# Binding a Rieske domain beside a tryptophan

Picture a tryptophan on a strand, its broad indole ring neighbored by loops bearing histidines and prolines. That is the landmark of our site, on a bacterial Rieske domain-containing protein.

Here is the target: MKPYKVCKVEDLKSGERKLLTIEGRNIGLFNVKGKYTAIKNSCPHQGAPLCEGRVEGMTVVKKNRELEYIRDGEILRCPWHGWEFDLLNGNSIFNPLKCRTKAYKVTIEKDPVETYPVTIENEYIFVHI

And here is our starting design, a 63-residue helical minibinder: NDEEERYREMLMVRFLRILRENGALEQLAIASKERGVGPTPEGFTDEQAEIYLEVLYEVAEAI

Predicted starting complex, target first:
């Protein structure tokens, strides 16, 4: 892998993104609450420009069965059909195999989005391809 | 367990949002009936809930 200089840390604030083309690859670089994540700008569903989607949170069901909205700013929603991905790791939120019982707890992640390593050196952000 | 059940409920809510926004709820009703699960997840066993989630995923993937 080779590092590619993208921008200064100060130029990408929390909740912001930069859409990049590096060696012919379309990539979204996100600052997610101080963590930098680089994600392939192509939805595995049908190839939509994933990184142009909305960044939201997700609703979960509490122990008392009330709904709670969590992880605002951490969930990327595909602009075409609304498939949702965890910005921190590229995993799909919509993976029903994770809901299987104890005998099937070794789950296969289905259709994750590709991510790229990100480093910071001398106040610059680098994406590694 | 309770954590797994709540995770499944969260996935159902989010898949239903996808299907509703894409006009696919009728497709869901047909597919879930064919699999013997539904039309709503009320009273599902864990096994039925897993099948229902598979149907939700299949319908969502096909749009």
């Amino acid at each position: 892998m080779k590092p590619y200089k993208v921008c200064k840390v100060e130029d990408l604030k929390s909740g912001e993104r930069k859409l990049l083309t590096i060696e012919g690859r379309n990539i979204g670089l996100f600052n997610v609450k101080g963590k930098y994540t680089a994600i392939k700008n192509s939805c595995p569903h049908q190839g939509a420009p994933l990184c142009e989607g909305r960044v939201e949170g997700m609703t979960v069901v509490k122990k008392n069965r009330e709904l709670e909205y969590i992880r605002d700013g951490e969930i990327l929603r595909c602009p075409w059909h609304g498939w949702e991905f965890d910005l921190l790791n590229g995993n799909s939120i919509f993976n029903p195999l994770k809901c299987r019982t104890k005998a099937y707890k070794v789950t296969i992640e289905k259709d994750p989005v590709e991510t790229y390593p990100v480093t910071i050196e001398n106040e610059y952000i680098f994406v590694h391809i | 367990n309770d954590e797994e059940e709540r995770y499944r409920e969260m996935l159902m809510v989010r898949f239903l949002r996808i299907l509703r926004e894409n006009g696919a709820l009728e497709q869901l009703a047909i597919a879930s009936k064919e699999r013997g699960v539904g039309p709503t997840p009320e009273g599902f066993t864990d096994e039925q809930a897993e099948i229902y989630l598979e149907v939700l995923y299949e319908v969502a993937e096909a749009i």

Every structure and every change in binding you will meet comes from computation, with nothing measured at the bench. Each trial makes replacements in the binder and is compared with the running best, initially the starting design.

## The first helix and the tail

With Arg8Ile/Phe15Tyr/Arg17Asp/Glu54Gln, the binder is expected to bind less tightly. Beforehand, Phe15 rests against the target's Trp83 and Phe94, and Arg17 forms salt bridges with its Glu56 and Glu84; Arg8 and Glu54 have no stable partners. Afterward, no reliable pose emerges. Putting an acid near glutamates may hurt, but we cannot single out any replacement.

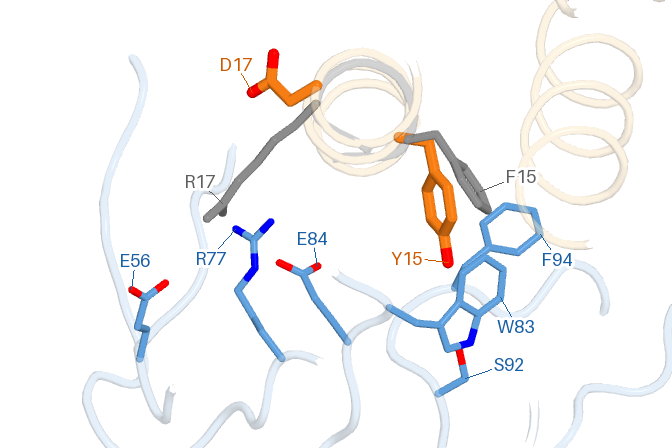
Phe15Tyr and Arg17Asp near the target's Glu56, Trp83, Glu84 and Phe94, with old side chains in gray, new ones in orange and target residues in blue. Only one of the repeated predictions is pictured each time, with dashes for its possible hydrogen bonds; the text follows the consensus of the predictions, so the two can differ.

Against the target, Glu5Asp/Arg6Gln/Arg8Gln/Ile63Val makes for a worse predicted binder. Originally Glu5 pairs with the target's Arg65, Arg6 hydrogen-bonds to its Val61 backbone, and Ile63 leans on its His81. The variant has no dependable placement, so the cause stays open.

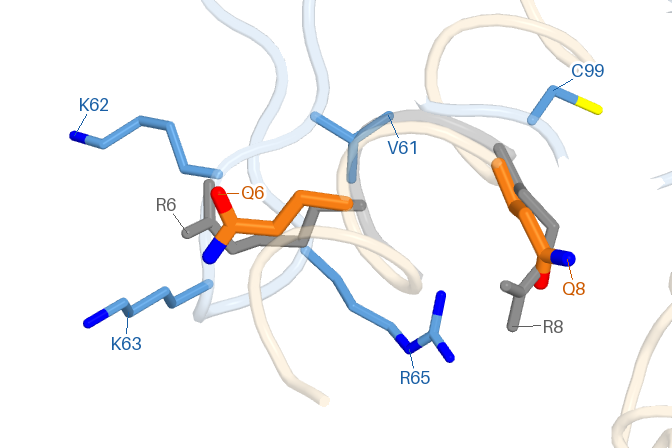
Arg6Gln and Arg8Gln with the target's Val61, Lys63, Arg65 and Cys99.

## The Trp83 patch and the Val61 strand

Introduce Glu9Arg/Tyr57Ser and what you get is no real shift in predicted binding. Position 9 swaps a salt bridge with the target's Arg65 for a like charge beside it. Serine at 57 gives up tyrosine's packing on the target's Trp83 and Pro96, although the binder's Ala60 now meets Trp83. You might expect a penalty, and the contacts don't explain its absence.

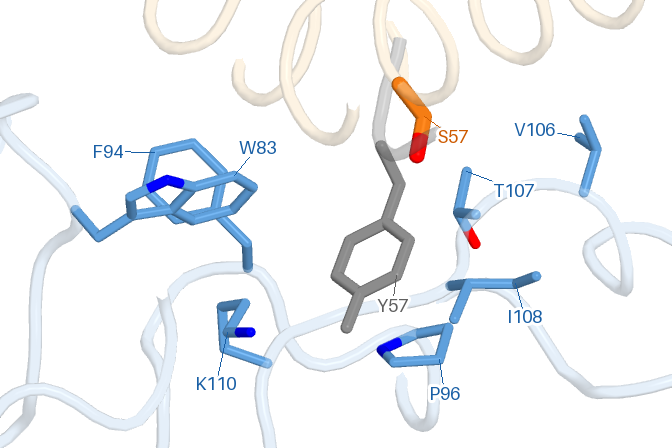
Tyr57Ser among the target's Trp83, Pro96, Thr107 and Ile108.

Leu11Gln/Leu53Tyr/Ala60Phe/Ile63Thr: a worse binder, by prediction. Leu11 and Ala60 start out only grazing the target, while Leu53 and Ile63 lie against its Cys99 and His81. With some nonpolar residues turned polar and others enlarged, no convincing pose remains, and we cannot apportion blame.

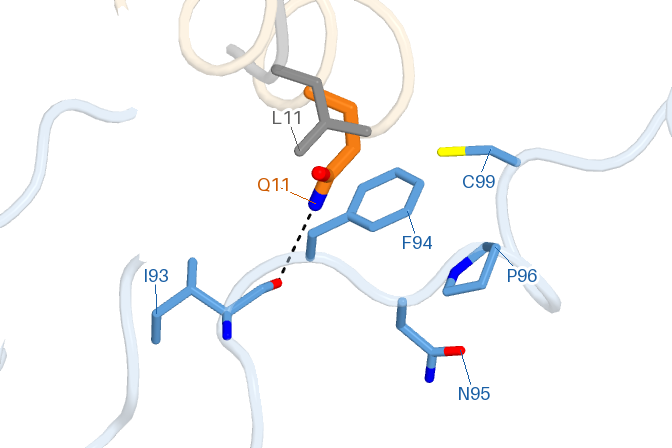
Leu11Gln beside the target's Ile93, Phe94, Pro96 and Cys99.

With Glu61Trp, the binder is expected to bind far more tightly. The glutamate makes a backbone hydrogen bond to the target's His45 but sits near its acidic Asp111. Tryptophan keeps that bond and spreads across the target's Pro44, His45, Trp83 and Asp111. The likely benefit is twofold: repulsion goes away, and a large ring covers other rings. This becomes the running best.

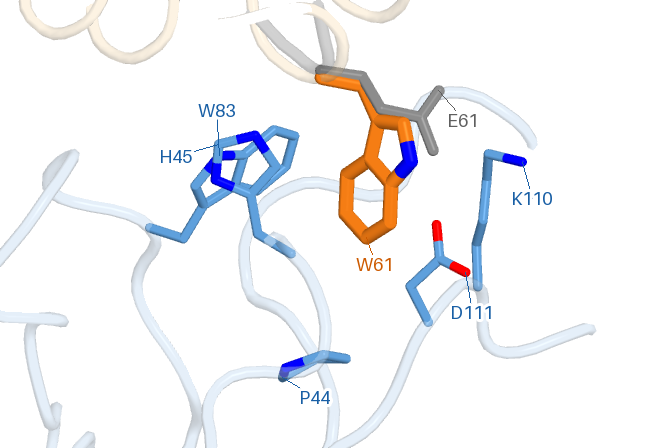
Glu61Trp against the target's Pro44, His45, Trp83 and Asp111.

Arg6Trp makes for an essentially unchanged binder in the prediction. Arginine lies along the target's Val61, Lys62, Lys63 and Arg65; tryptophan settles on Val60 instead, keeping the hydrogen bond to the Val61 backbone. The binder's Asp2 and Glu5 lose their salt bridges to Arg65, which suggests these are dispensable. We keep Arg6.

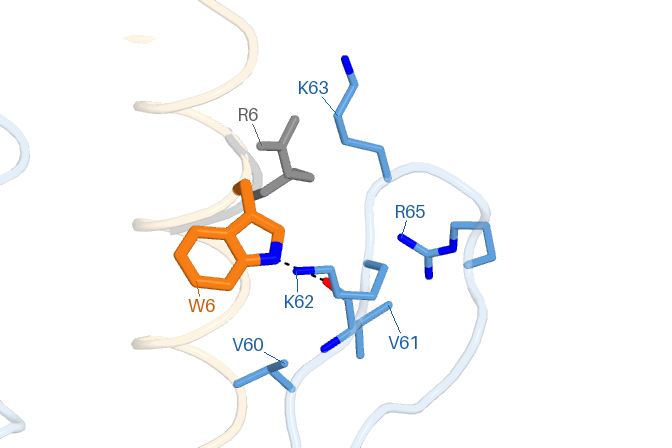
Arg6Trp beside the target's Val60, Val61, Lys63 and Arg65.

Introduce Ala60Tyr and what you get is a steep decline in predicted binding. Alanine's methyl group sits against the target's Trp83, whereas tyrosine leaves no credible pose. Probably there is no room for a ring, which also fits the earlier variant carrying Ala60Phe.

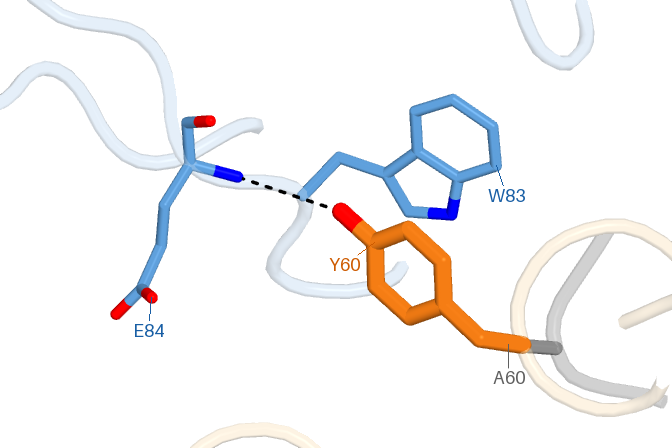
Ala60Tyr next to the target's Trp83 and Glu84.

Arg6Asp/Tyr57Ile: a worse binder, as modelled. Aspartate loses arginine's hold on the target's Val61 and merely brushes Lys63, while the salt bridges to Arg65 vanish. Isoleucine moves to the target's Ala103 and Tyr104, abandoning tyrosine's packing on Trp83, Pro96 and Lys110 and its hydrogen bond to Asp111. Either replacement could be responsible.

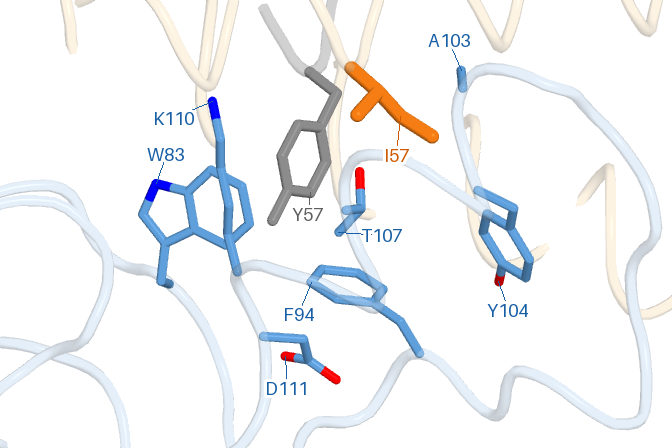
Tyr57Ile with the target's Trp83, Ala103, Tyr104 and Asp111.

## Along both helices

With Arg17Met, the binder is expected to bind less tightly. Arginine forms a salt bridge with the target's Glu84, despite the nearby Arg77. Neutral methionine cannot, and only skims Arg77. Positive charge seems useful here, consistent with the earlier variant carrying Arg17Asp.

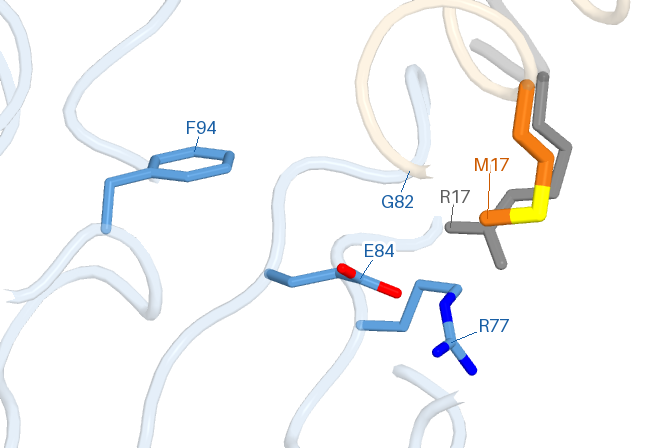
Arg17Met near the target's Arg77 and Glu84.

Against the target, Glu4Gln makes for a binder predicted to be about the same. Glutamate hardly reaches the target's Arg100 and Lys105; glutamine hydrogen-bonds to the Arg100 backbone. The binder's Asp46 and Glu50 also pick up the target's Thr101. New contacts need not add up to a gain, and Glu4 stays.

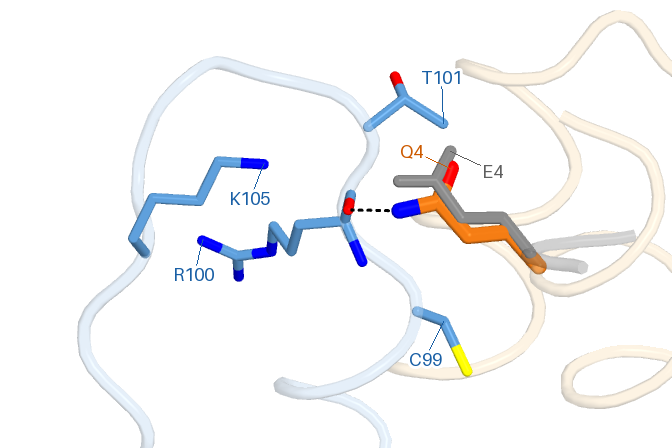
Glu4Gln beside the target's Arg100, Thr101 and Lys105.

Introduce Leu53Phe and you get a decline in computed binding. Both side chains touch the target's Cys99, but the binder's Ile18 loses contact with the target's Trp83. Perhaps the rigid ring disturbs how the helices sit.

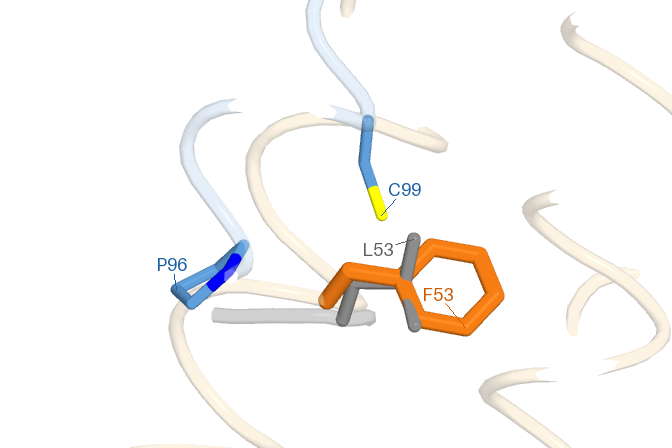
Leu53Phe by the target's Pro96 and Cys99.

Arg14Gln: no appreciable change in predicted binding. Glutamine keeps arginine's contact with the target's Phe94 but drops Met58 and the salt bridge to Glu84. That bridge apparently matters less than the one from position 17. The running best stands.

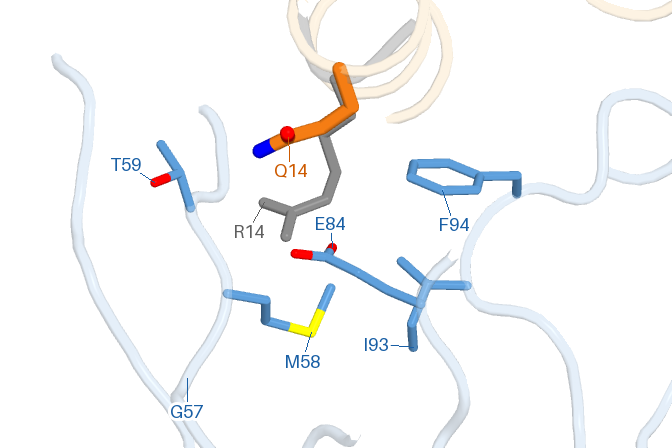
Arg14Gln near the target's Met58, Glu84 and Phe94.

## The third helix and the tail

With Tyr57Trp, the binder is expected to bind more tightly. Tryptophan stays on the target's Trp83 and trades Pro96, Lys110 and the Asp111 hydrogen bond for Thr107 and Ile108; the binder's Glu50 also gains Thr101. The broader ring may suit this surface, though serine's earlier showing warns against a simple size rule. We carry Trp57 forward.

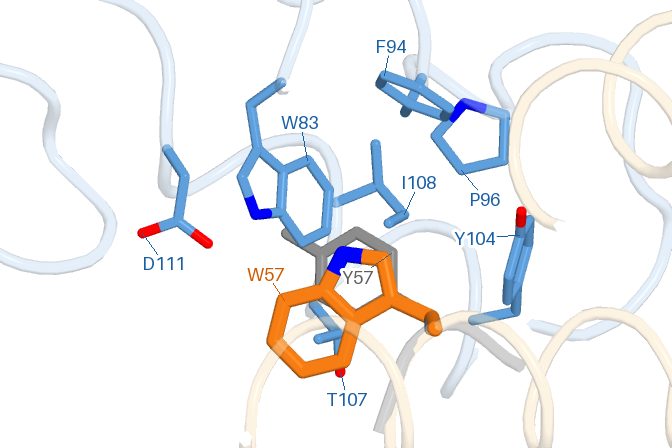
Tyr57Trp with the target's Trp83, Pro96, Thr107 and Ile108.

Ile63Ala makes for a much worse predicted binder. The terminal isoleucine nestles against the target's His81 and makes a backbone hydrogen bond to Gln46; alanine scarcely reaches either. Farther off, the binder's Arg17 loses a salt bridge to the target's Glu56. A substantial nonpolar side chain seems to anchor this end, and the variants carrying the smaller valine and threonine also fell behind.

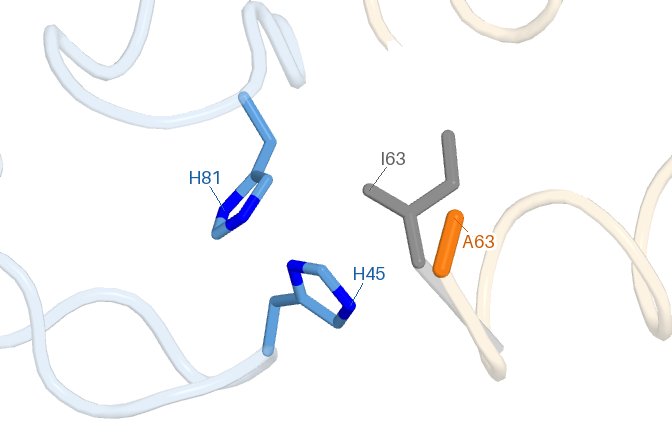
Ile63Ala beside the target's His45 and His81.

## The surfaces around Val60 and Cys99

Introduce Tyr7Asn/Met10Phe and what you get is an improvement in predicted binding. Asparagine shifts tyrosine's hydrogen bond from the target's Asn95 backbone to that of Cys99, still touching Cys99 but leaving Lys98. Phenylalanine keeps methionine's partners, the target's Met58 and Val60, and adds Ile93. Either could help, and both enter the running best.

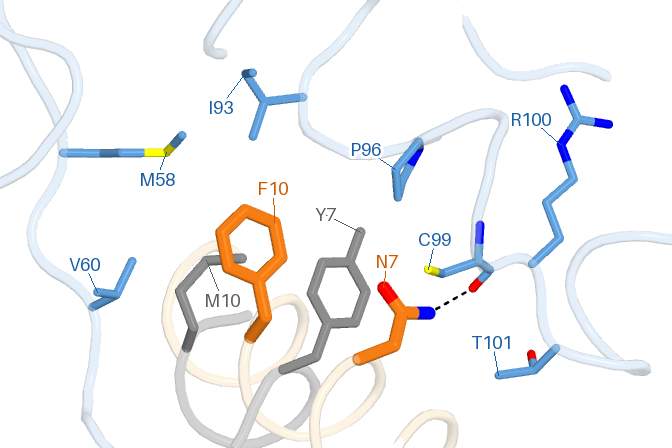
Tyr7Asn and Met10Phe with the target's Met58, Val60, Ile93 and Cys99.

Leu53Phe, on this new background: a worse binder in the prediction. Leucine now lies against the target's Tyr104, while phenylalanine only grazes Ala103. Having lost ground in both settings, the ring probably fits this position less well than leucine.

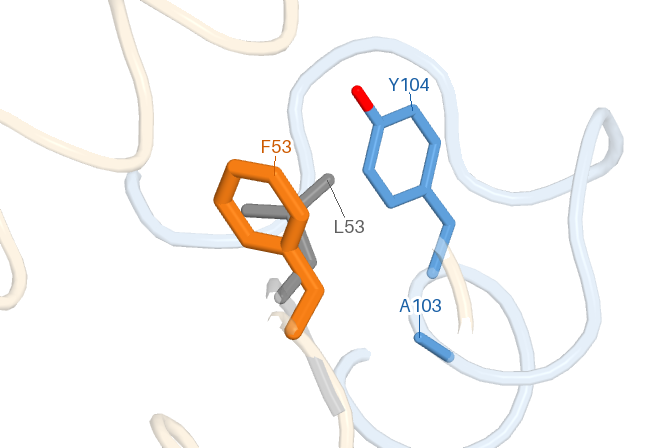
Leu53Phe near the target's Ala103 and Tyr104.

With Glu4Arg/Phe10Met/Ile18Met/Trp57Tyr, the binder is expected to bind more tightly. The pose shifts. Where Glu4 had no lasting partner, arginine stretches along the target's Cys99, Arg100 and Thr101, hydrogen-bonding to the Thr101 backbone. Met10 covers the target's Thr59, Val60 and Val61, leaving Met58 and Ile93, and Met18 keeps Trp83 and Phe94 but drops Gly82. Where Trp57 touched only the target's Lys110, tyrosine also recovers Trp83, Pro96 and the Asp111 hydrogen bond. The credit belongs to the set, which we keep.

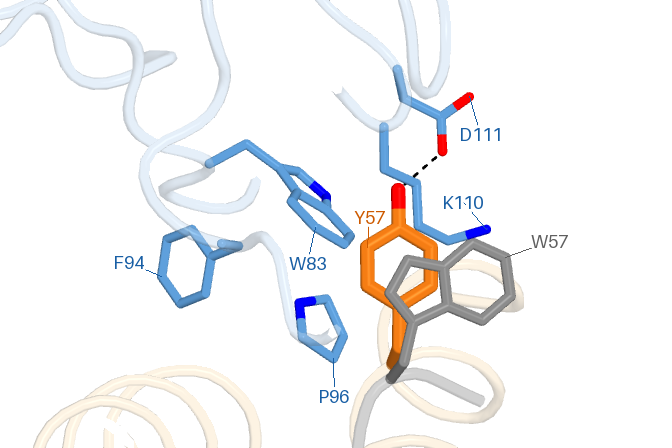
Trp57Tyr with the target's Trp83, Pro96, Lys110 and Asp111.

## What this target wants

That last variant is our overall best: NDERERNREMLMVRFLRMLRENGALEQLAIASKERGVGPTPEGFTDEQAEIYLEVLYEVAWAI

It differs from the start by Glu4Arg/Tyr7Asn/Ile18Met/Glu61Trp, is predicted to bind far better, and has a confidently modelled interface.

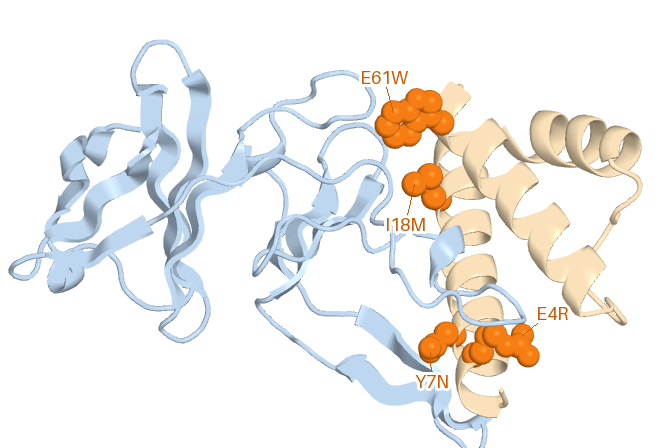
The final complex, with the target in pale blue, the binder in pale orange and side chains that differ from the start as orange spheres.

The predictions favor surrounding the target's Trp83 with nonpolar side chains of the right sizes. Above all, that means tryptophan at binder position 61, a small alanine at 60 and, just beyond, isoleucine at 63 against the target's His81. Phe15 and Met18 cover the target's Trp83 and Phe94, though neither is tested alone. Position 57 takes tyrosine or tryptophan, depending on its context.

Farther out, the predictions favor leucine at 53 and arginine at 17, although neither holds a steady contact in the final pose. Arg4, Asn7 and a nonpolar residue at 10 have support only in combinations, while positions 6 and 14 tolerate some change.

What they disfavor is an acid at 61, a ring at 53 or 60, a trimmed side chain at 63, and loss of the positive charge at 17.